The target is a TlpA family protein disulfide reductase from Alphaproteobacteria.

Target sequence: MSAPERNGADGPAVAAGDAEPLDPALASGAVSAFVVKETPAPVPEISFKDAEGGPRTLKDWRGRVVLLNLWATWCAPCREEMPALAKLQKELGGEDFEVVAVSIDREGGKVAGPFLEEVGATNLALYQDPSTKILNALMAPGLPTTLLIDRQGHELGRLMGPAVWDSQEAKALVSAVIADGKTAE

Starting minibinder sequence: MSLEELRERAKRKLREIFPDEPDEVIDGWAENLVELIAEFRKRGNIALLIEFASPLYVEPEDEERIAMREFFLKILREEYERWRRRRQ

This is the structural model for those sequences.
């Protein structure tokens, strides 16, 4: 006798279906290319490294909204959007939110770190995956690819290609998730 | 082409390109493409298809990923041409 009280409707809602889908109207203007997931799903297990080479997973961000950005120094549109990502982090980053920009450069932080310095984006923490396995794990067809992830690690949607991440539309999109994802109190 | 036919077509093509990838990865890529096409059909904004196709970058020596990008671009072009024919 498993969970006896609840109807069949409770089973799926307890599993991966806890996350509420975003309002599709939030994918507007500068982020109109953002594709909202109709059924948010847990992000597959991924690993990457911090600036010191220490292992990181998305479990390290439980409780925080994450804008996960995949980029590389050889990717021109990735380079062009990085200042806007840094500004978004400066404006909204904190206990509730982080821009997690993961470089897939095979040379790792050796090339990615100097680039962040060059464009004045040193407020972004340096993350790296020189193995590039994160691309397939997140089912990313190319760069840049940016996922919006709730406090429980569900993907709410993604944008394939660049965006002006410090735009009012991008801030509204992220702020809605920050506000909606807060538990009572 | 229905979204279900697109999904099956994408799964087959992606399996050809990536014979050893897990089914979950193949299915995820196919679903991402289907969701993209569904969104463009719903909104009718063909300019977004062009913007998506232009910015996707892959490592130059990654032949498999280049092939996947070219397949995605082919699908986007087919959708653009279908949209054009309906307007004419």
């Amino acid at each position: 006798m498993s969970a006896p009280e609840r109807n069949g409707a409770d089973g799926p809602a307890v599993a991966a279906g806890d996350a509420e889908p975003l309002d599709p109207a939030l994918a507007s203007g500068a982020v109109s290319a953002f594709v909202v997931k109709e059924t948010p799903a847990p992000v597959p297990e991924i690993s990457f490294k911090d600036a010191e080479g220490g292992p990181r997973t998305l479990k390290d961000w439980r409780g925080r909204v994450v804008l996960l950005n995949l980029w590389a120094t050889w990717c021109a549109p990735c380079r062009e959007e990085m200042p806007a990502l840094a500004k978004l982090q400066k404006e909204l980053g904190g206990e509730d939110f982080e821009v997690v920009a993961v470089s897939i450069d095979r040379e790792g932080g050796k090339v990615a770190g100097p680039f962040l310095e060059e464009v004045g984006a040193t407020n972004l923490a340096l993350y790296q995956d020189p193995s590039t396995k994160i691309l397939n794990a997140l089912m990313a067809p190319g760069l840049p690819t940016t996922l919006l992830i709730d406090r429980q690690g569900h993907e709410l949607g993604r944008l394939m290609g660049p965006a002006v991440w410090d735009s009012q539309e991008a801030k509204a999109l992220v702020s809605a998730v920050i506000a909606d994802g807060k538990t009572a109190e | 082409m229905s979204l279900e036919e697109l999904r099956e077509r994408a799964k087959r093509k992606l399996r050809e390109i990536f014979p050893d990838e897990p089914d979950e990865v193949i299915d995820g890529w196919a679903e991402n493409l289907v969701e993209l096409i569904a969104e463009f059909r719903k909104r009718g904004n063909i300019a977004l298809l062009i913007e998506f196709a232009s910015p996707l970058y892959v490592e130059p020596e990654d032949e498999e990923r280049i092939a996947m990008r070219e397949f995605f671009l082919k699908i986007l072009r087919e959708e653009y041409e279908r949209w054009r024919r309906r307007r004419q």

Every structure and every effect on binding described here is computed, not measured.

## Trial 1: N32R

In the starting binder, N32 of helix 2 hydrogen-bonds to the backbone of target M139 and rests against R158. Mutating it to arginine gives a large predicted loss of affinity. The binder adopts a different pose, in which R32 has no lasting contact. A long, positive side chain probably fits poorly beside target R158 and cannot reproduce the short amide's bond. The starting sequence remains the working design.

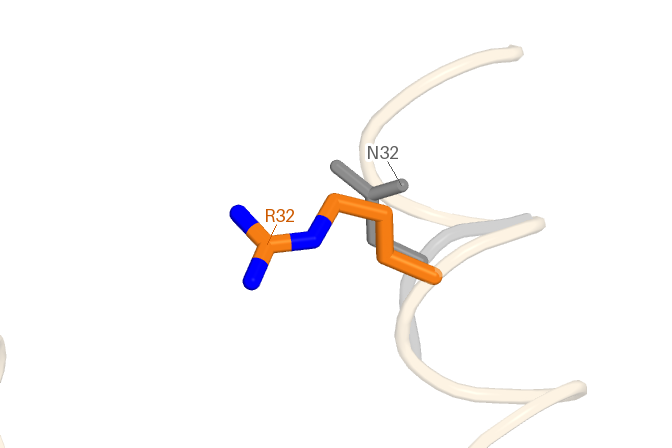
N32R, with the old binder overlaid on the new pose, the old side chain gray and the new one orange; target residues, blue in close-ups, are too distant to appear here. Only one of the repeated predictions is pictured each time, with dashes for its possible hydrogen bonds; the text goes by what most predictions agree on, which may be fewer bonds.

## Trial 2: V58F

The binder's loop residue V58 only grazes target W74, P141 and G142. With phenylalanine here, the modelled interaction gets weaker. F58 does settle against P141 and G142, while binder R43 moves its hydrogen bond from the backbone of target S32 to that of P24, and binder E51 meets target A33. These distant shifts suggest that the ring makes room for itself by nudging the whole binder. V58 stays.

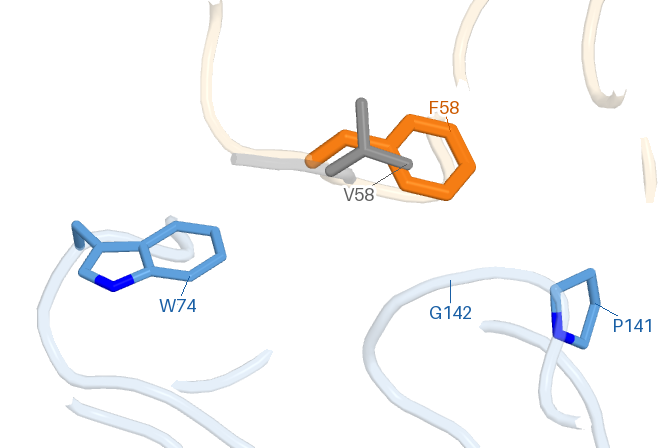
V58F beside target W74, P141 and G142.

## Trial 3: F72W

F72, in binder helix 4, lies against target P141. Enlarging it to tryptophan is expected to reduce affinity. W72 keeps P141 and also reaches target M160, but binder R43 loses its bond to target S32. The bigger ring may disturb how the binder sits, despite the added contact. The mutation is dropped.

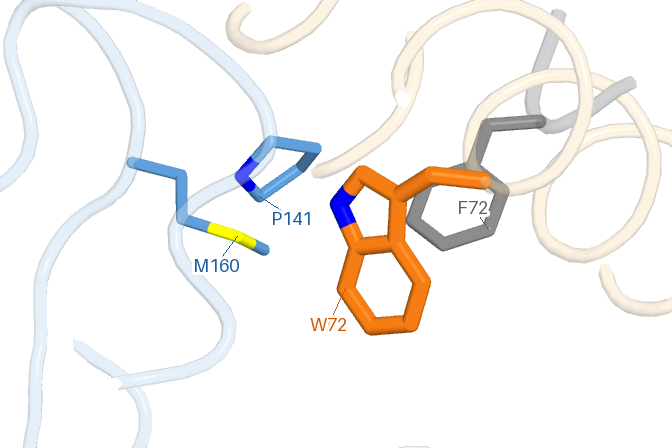
F72W with target P141 and M160.

## Trial 4: R43S

Serine replaces binder R43, a helix 2 residue that hydrogen-bonds to the backbone of target S32. The result is a predicted loss. S43 finds no stable partner, and the pose changes. Serine is presumably too short to span a gap that arginine bridges in this design, so R43 is retained.

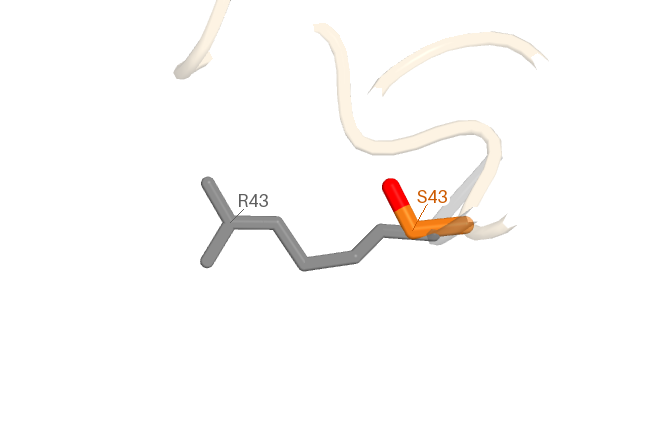
R43S, with the old binder superimposed on the new pose and no target residue near enough to draw.

## Trial 5: E21G

From a binder loop, E21 hydrogen-bonds to target N136. Swapping it for glycine makes the modelled interaction much weaker. G21 holds no steady contact, and the binder sits differently. Removal of the polar side chain is a likely cause, though a more flexible loop could also contribute. The working design is unchanged.

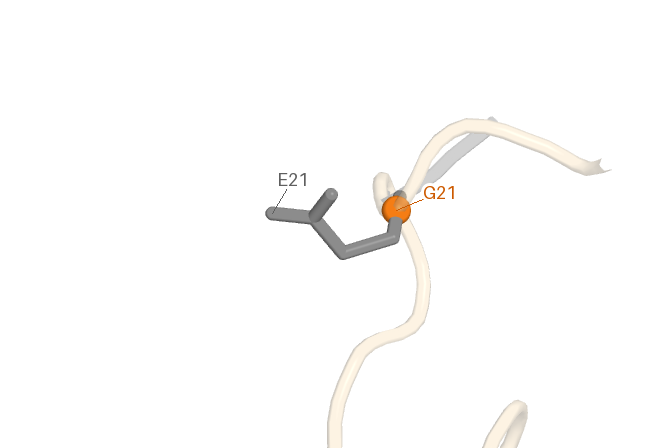
E21G, with the old binder laid over the new pose and no target residue within drawing range.

## Trial 6: E51S

E51, in binder helix 3, has no persistent contact with the target. Serine at this position is expected to enhance affinity. S51 brushes target A33 and the stretch from L159 to P162. Elsewhere, binder V25 gains contact with target N136, and binder F52 and L56 with target P141, while L56 leaves target M160 and binder R43 releases target S32. Removing a longer, charged side chain plausibly lets the two surfaces settle together. E51S enters the working design.

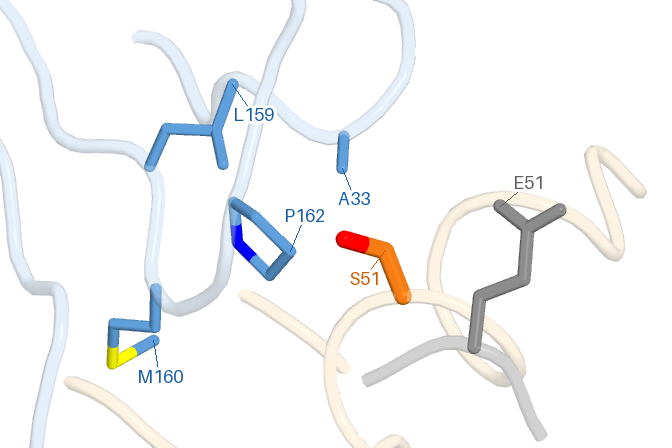
E51S near target A33, L159, M160 and P162.

## Trial 7: E21L

Binder E21, the loop's hydrogen-bond partner for target N136, now becomes leucine. The predicted loss is large. L21 only skims N136, and its hydrocarbon side chain cannot form the bond. Since glycine and leucine both fare badly, the position seems to need glutamate's polar end rather than bulk alone. E21 is kept.

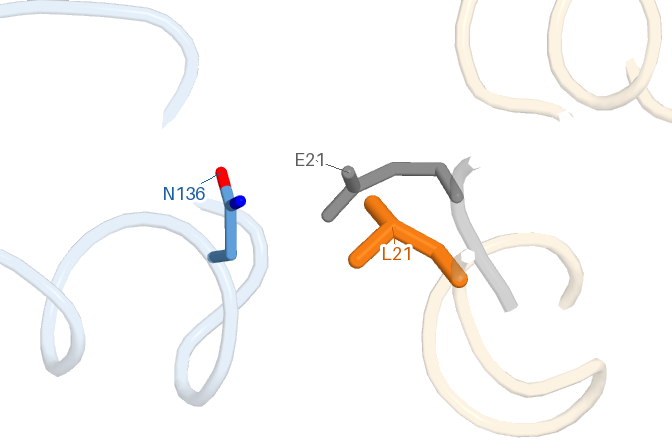
E21L next to target N136.

## Trial 8: F72V

This trial shrinks binder F72, the helix 4 ring against target P141, to valine. The modelled interaction gets far weaker. V72 no longer holds contact with the target, binder V25 leaves target N136, and binder W29 loses its hydrogen bond to the backbone of target M139. Taken with F72W, this suggests a size preference: valine falls short of the proline, and tryptophan may be too bulky. F72 stays.

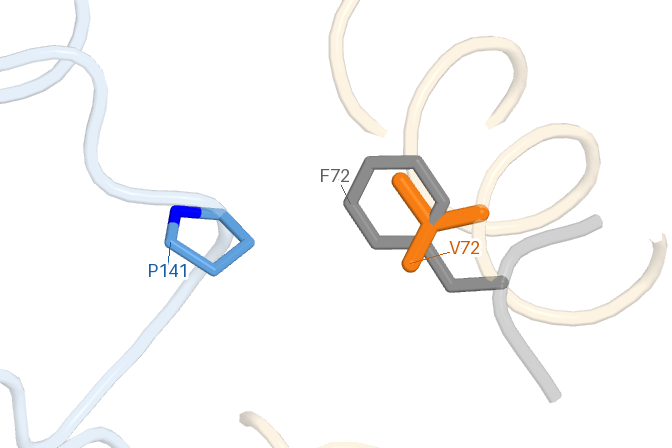
F72V and target P141.

## Trial 9: L36Y

L36, in binder helix 2, makes only glancing contact with target V35. Mutation to tyrosine brings a predicted gain. Y36 nestles against target A33, V35 and M160 and hydrogen-bonds to the backbones of A33 and M160. Binder W29 trades its bond to target M139 for contact with P141, binder E35 leans on target K37, and binder R43 regains its bond to target S32. Tyrosine probably suits the site because its ring covers nonpolar side chains while its hydroxyl reaches exposed backbone. L36Y is carried forward with E51S.

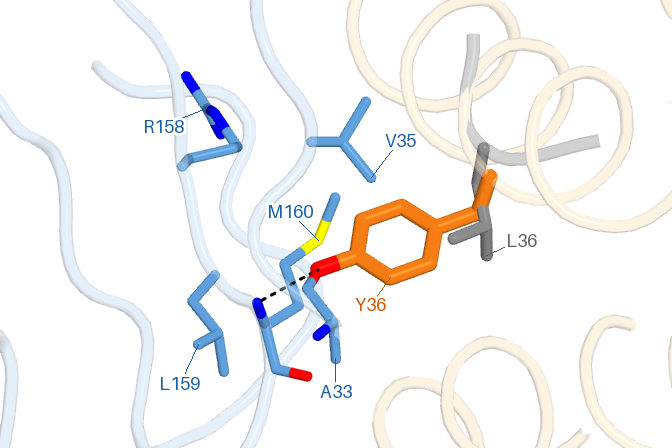
L36Y among target A33, V35, R158, L159 and M160.

## Trial 10: S51R

In the current working design, S51 hydrogen-bonds to the backbone of target M160. Arginine here is expected to reduce affinity sharply. R51 instead touches target A33 and bonds to the backbone of P162. Binder W29 loses its packing with target P141, binder E35 its packing with target K37, and binder N45 a hydrogen bond to target S32. Serine outperforms long side chains of either charge, which points to limited room. The mutation is not kept.

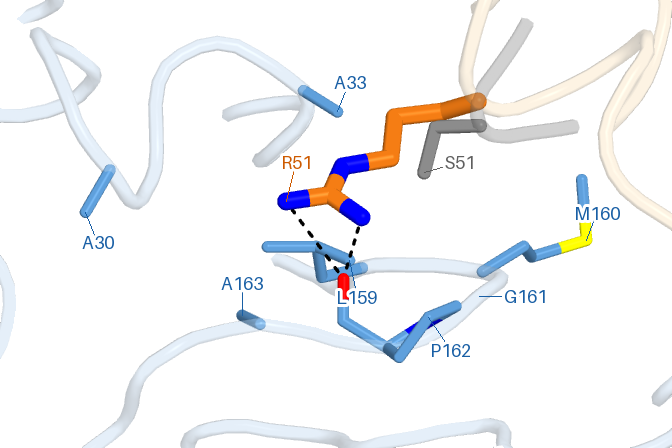
S51R with target A30, A33 and L159 through A163.

## Trial 11: P55S

P55, in binder helix 3, lies against target M160 and G161 and shares a backbone-to-backbone hydrogen bond with L143. With serine in its place, the modelled interaction gets stronger. S55 keeps the L143 bond and the M160 contact but not G161, and binder E35 stops packing against target K37. The contacts do not explain the gain; relief of proline's backbone constraint is one possibility. P55S joins the working design.

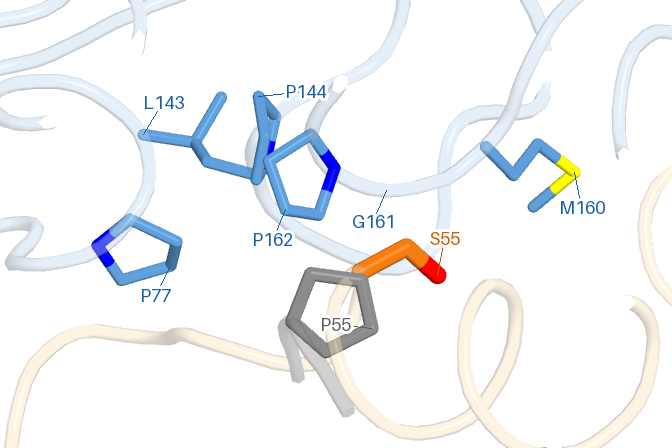
P55S with target P77, L143, P144 and M160 through P162.

## Trial 12: M68L

Leucine replaces M68, which sits against target P141 from binder helix 4. Predicted affinity is about the same. L68 makes the same contact, so either medium-sized nonpolar side chain seems able to cover this part of the proline. The working design keeps M68.

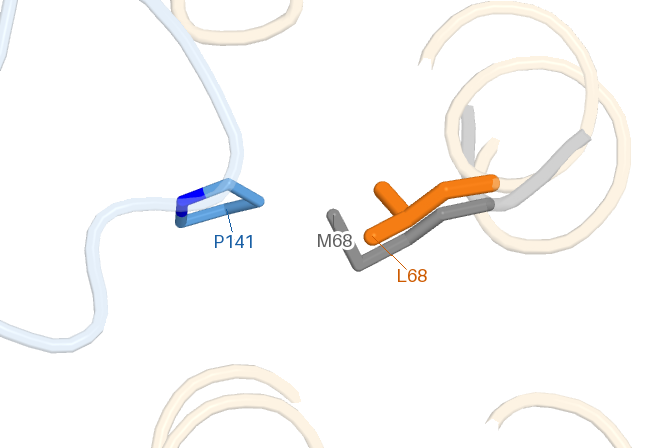
M68L beside target P141.

## Trial 13: Y36R

Binder Y36 now hydrogen-bonds to the backbones of target A33, R158 and M160 and presses against A33, V35 and M160. Changing it to arginine gives a predicted loss. R36 retains only the bond to A33. Binder N32 also leaves target R158, and the salt bridge between binder E35 and target K37 breaks. Leucine offers nonpolar surface and arginine offers hydrogen bonds, but tyrosine appears to supply both in a suitable shape. Y36 stays.

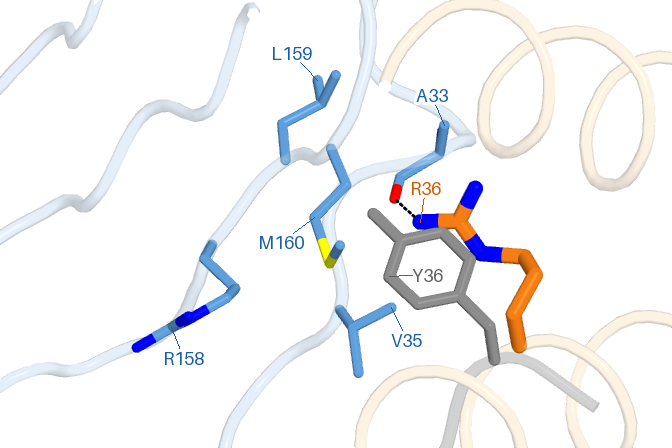
Y36R among target A33, V35, R158, L159 and M160.

## Trial 14: Y57V

The binder's loop residue Y57 covers target C75, A76 and P77, and its backbone hydrogen-bonds to that of L143. Valine leaves the modelled interaction essentially unchanged. V57 contacts target W74, C75 and P77 and preserves the L143 bond. That bond needs no particular side chain, which may explain the tolerance, along with valine's ability to cover a similar patch. Y57 is retained.

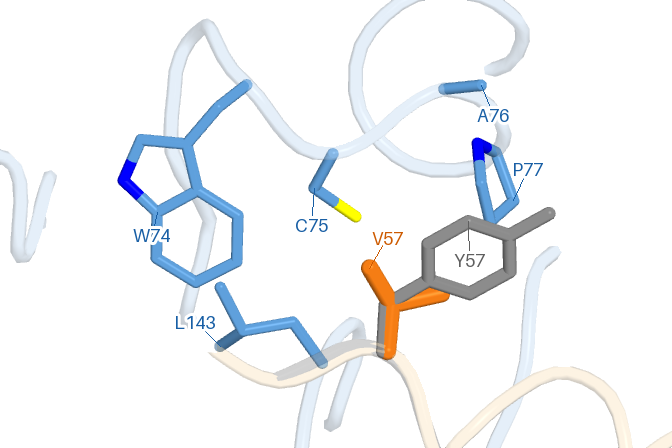
Y57V with target W74, C75, A76, P77 and L143.

## Trial 15: W29L

W29, in binder helix 2, rests on target M139 and P141. Mutation to leucine is predicted to be roughly neutral. L29 touches both residues as well as A140, and binder N32 gains a hydrogen bond to target K37. Nonpolar coverage seems to matter more here than the indole ring itself. The working design keeps W29.

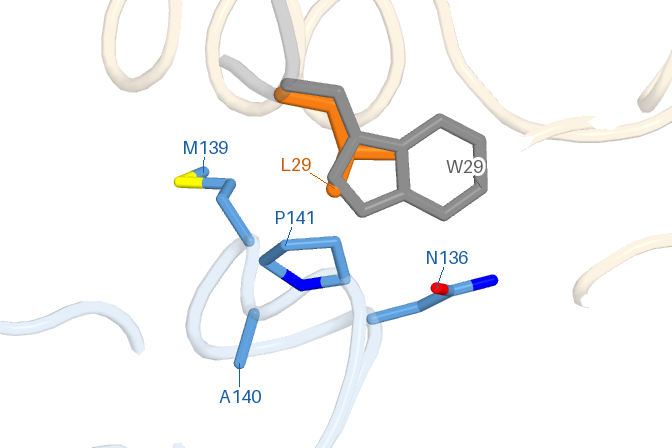
W29L near target N136, M139, A140 and P141.

## Trial 16: E35D

Binder E35, in helix 2, forms a salt bridge with target K37. Shortening it to aspartate is expected to leave affinity about where it is. D35 loses the bridge and only brushes target V35. The charge pair may therefore contribute little, as is common for salt bridges exposed to water. The mutation is not adopted.

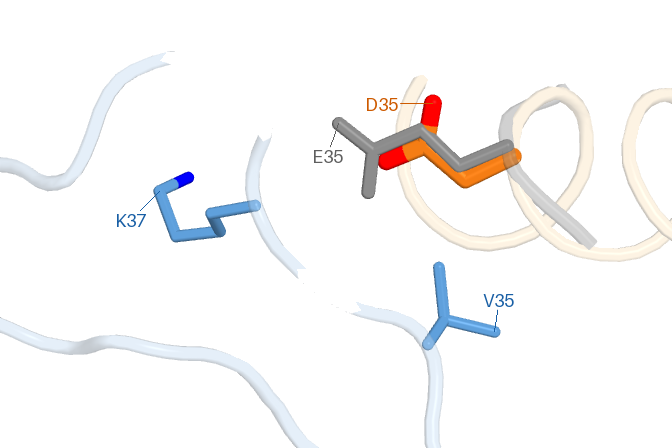
E35D with target V35 and K37.

## The final design and what the target favors

The best design in the series carries E51S, L36Y and P55S. Its predicted binding is far stronger than that of the start, and its interface is modelled with confidence.

Final sequence: MSLEELRERAKRKLREIFPDEPDEVIDGWAENLVEYIAEFRKRGNIALLISFASSLYVEPEDEERIAMREFFLKILREEYERWRRRRQ

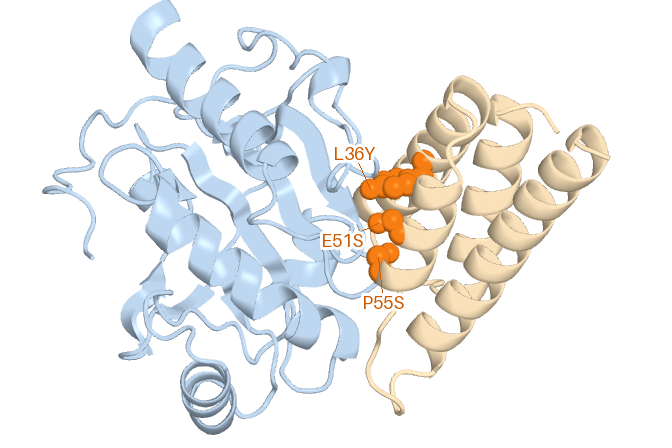
The whole final complex, with the target pale blue, the binder pale orange and the side chains changed by L36Y, E51S and P55S as orange spheres.

The predictions favor a binder that surrounds target P141 with nonpolar side chains, here W29, L56, M68 and F72. Leucine serves about equally well at 29 and 68, whereas position 72 prefers phenylalanine to both the larger and the smaller residue tried.

They also favor hydrogen bonds to the target's exposed backbone. Binder position 36 does best with tyrosine, which combines such bonds with packing against target A33, V35 and M160. Nearby, position 51 favors a small polar residue, and position 32 prefers asparagine, bonded to target M139, to arginine. Binder residues 55 and 57 pair with target L143 through their own backbones, with serine preferred to proline at 55 and either tyrosine or valine accepted at 57.

Among the other polar contacts, binder E21's bond to target N136 appears important, while E35's salt bridge appears dispensable. Arginine is preferred to serine at binder position 43 in the starting design, although its bond is absent from the final model. Binder E59 pairs with target R106, and binder R65 bonds to target N136, A140 and P141, but neither is tested by mutation.

The predictions argue against long charged side chains at binder position 51, arginine at 32 or 36, phenylalanine at 58, and removing the polar group at 21. Added bulk is not favored simply because it touches more of the target: the fit of the rest of the interface seems to count as well.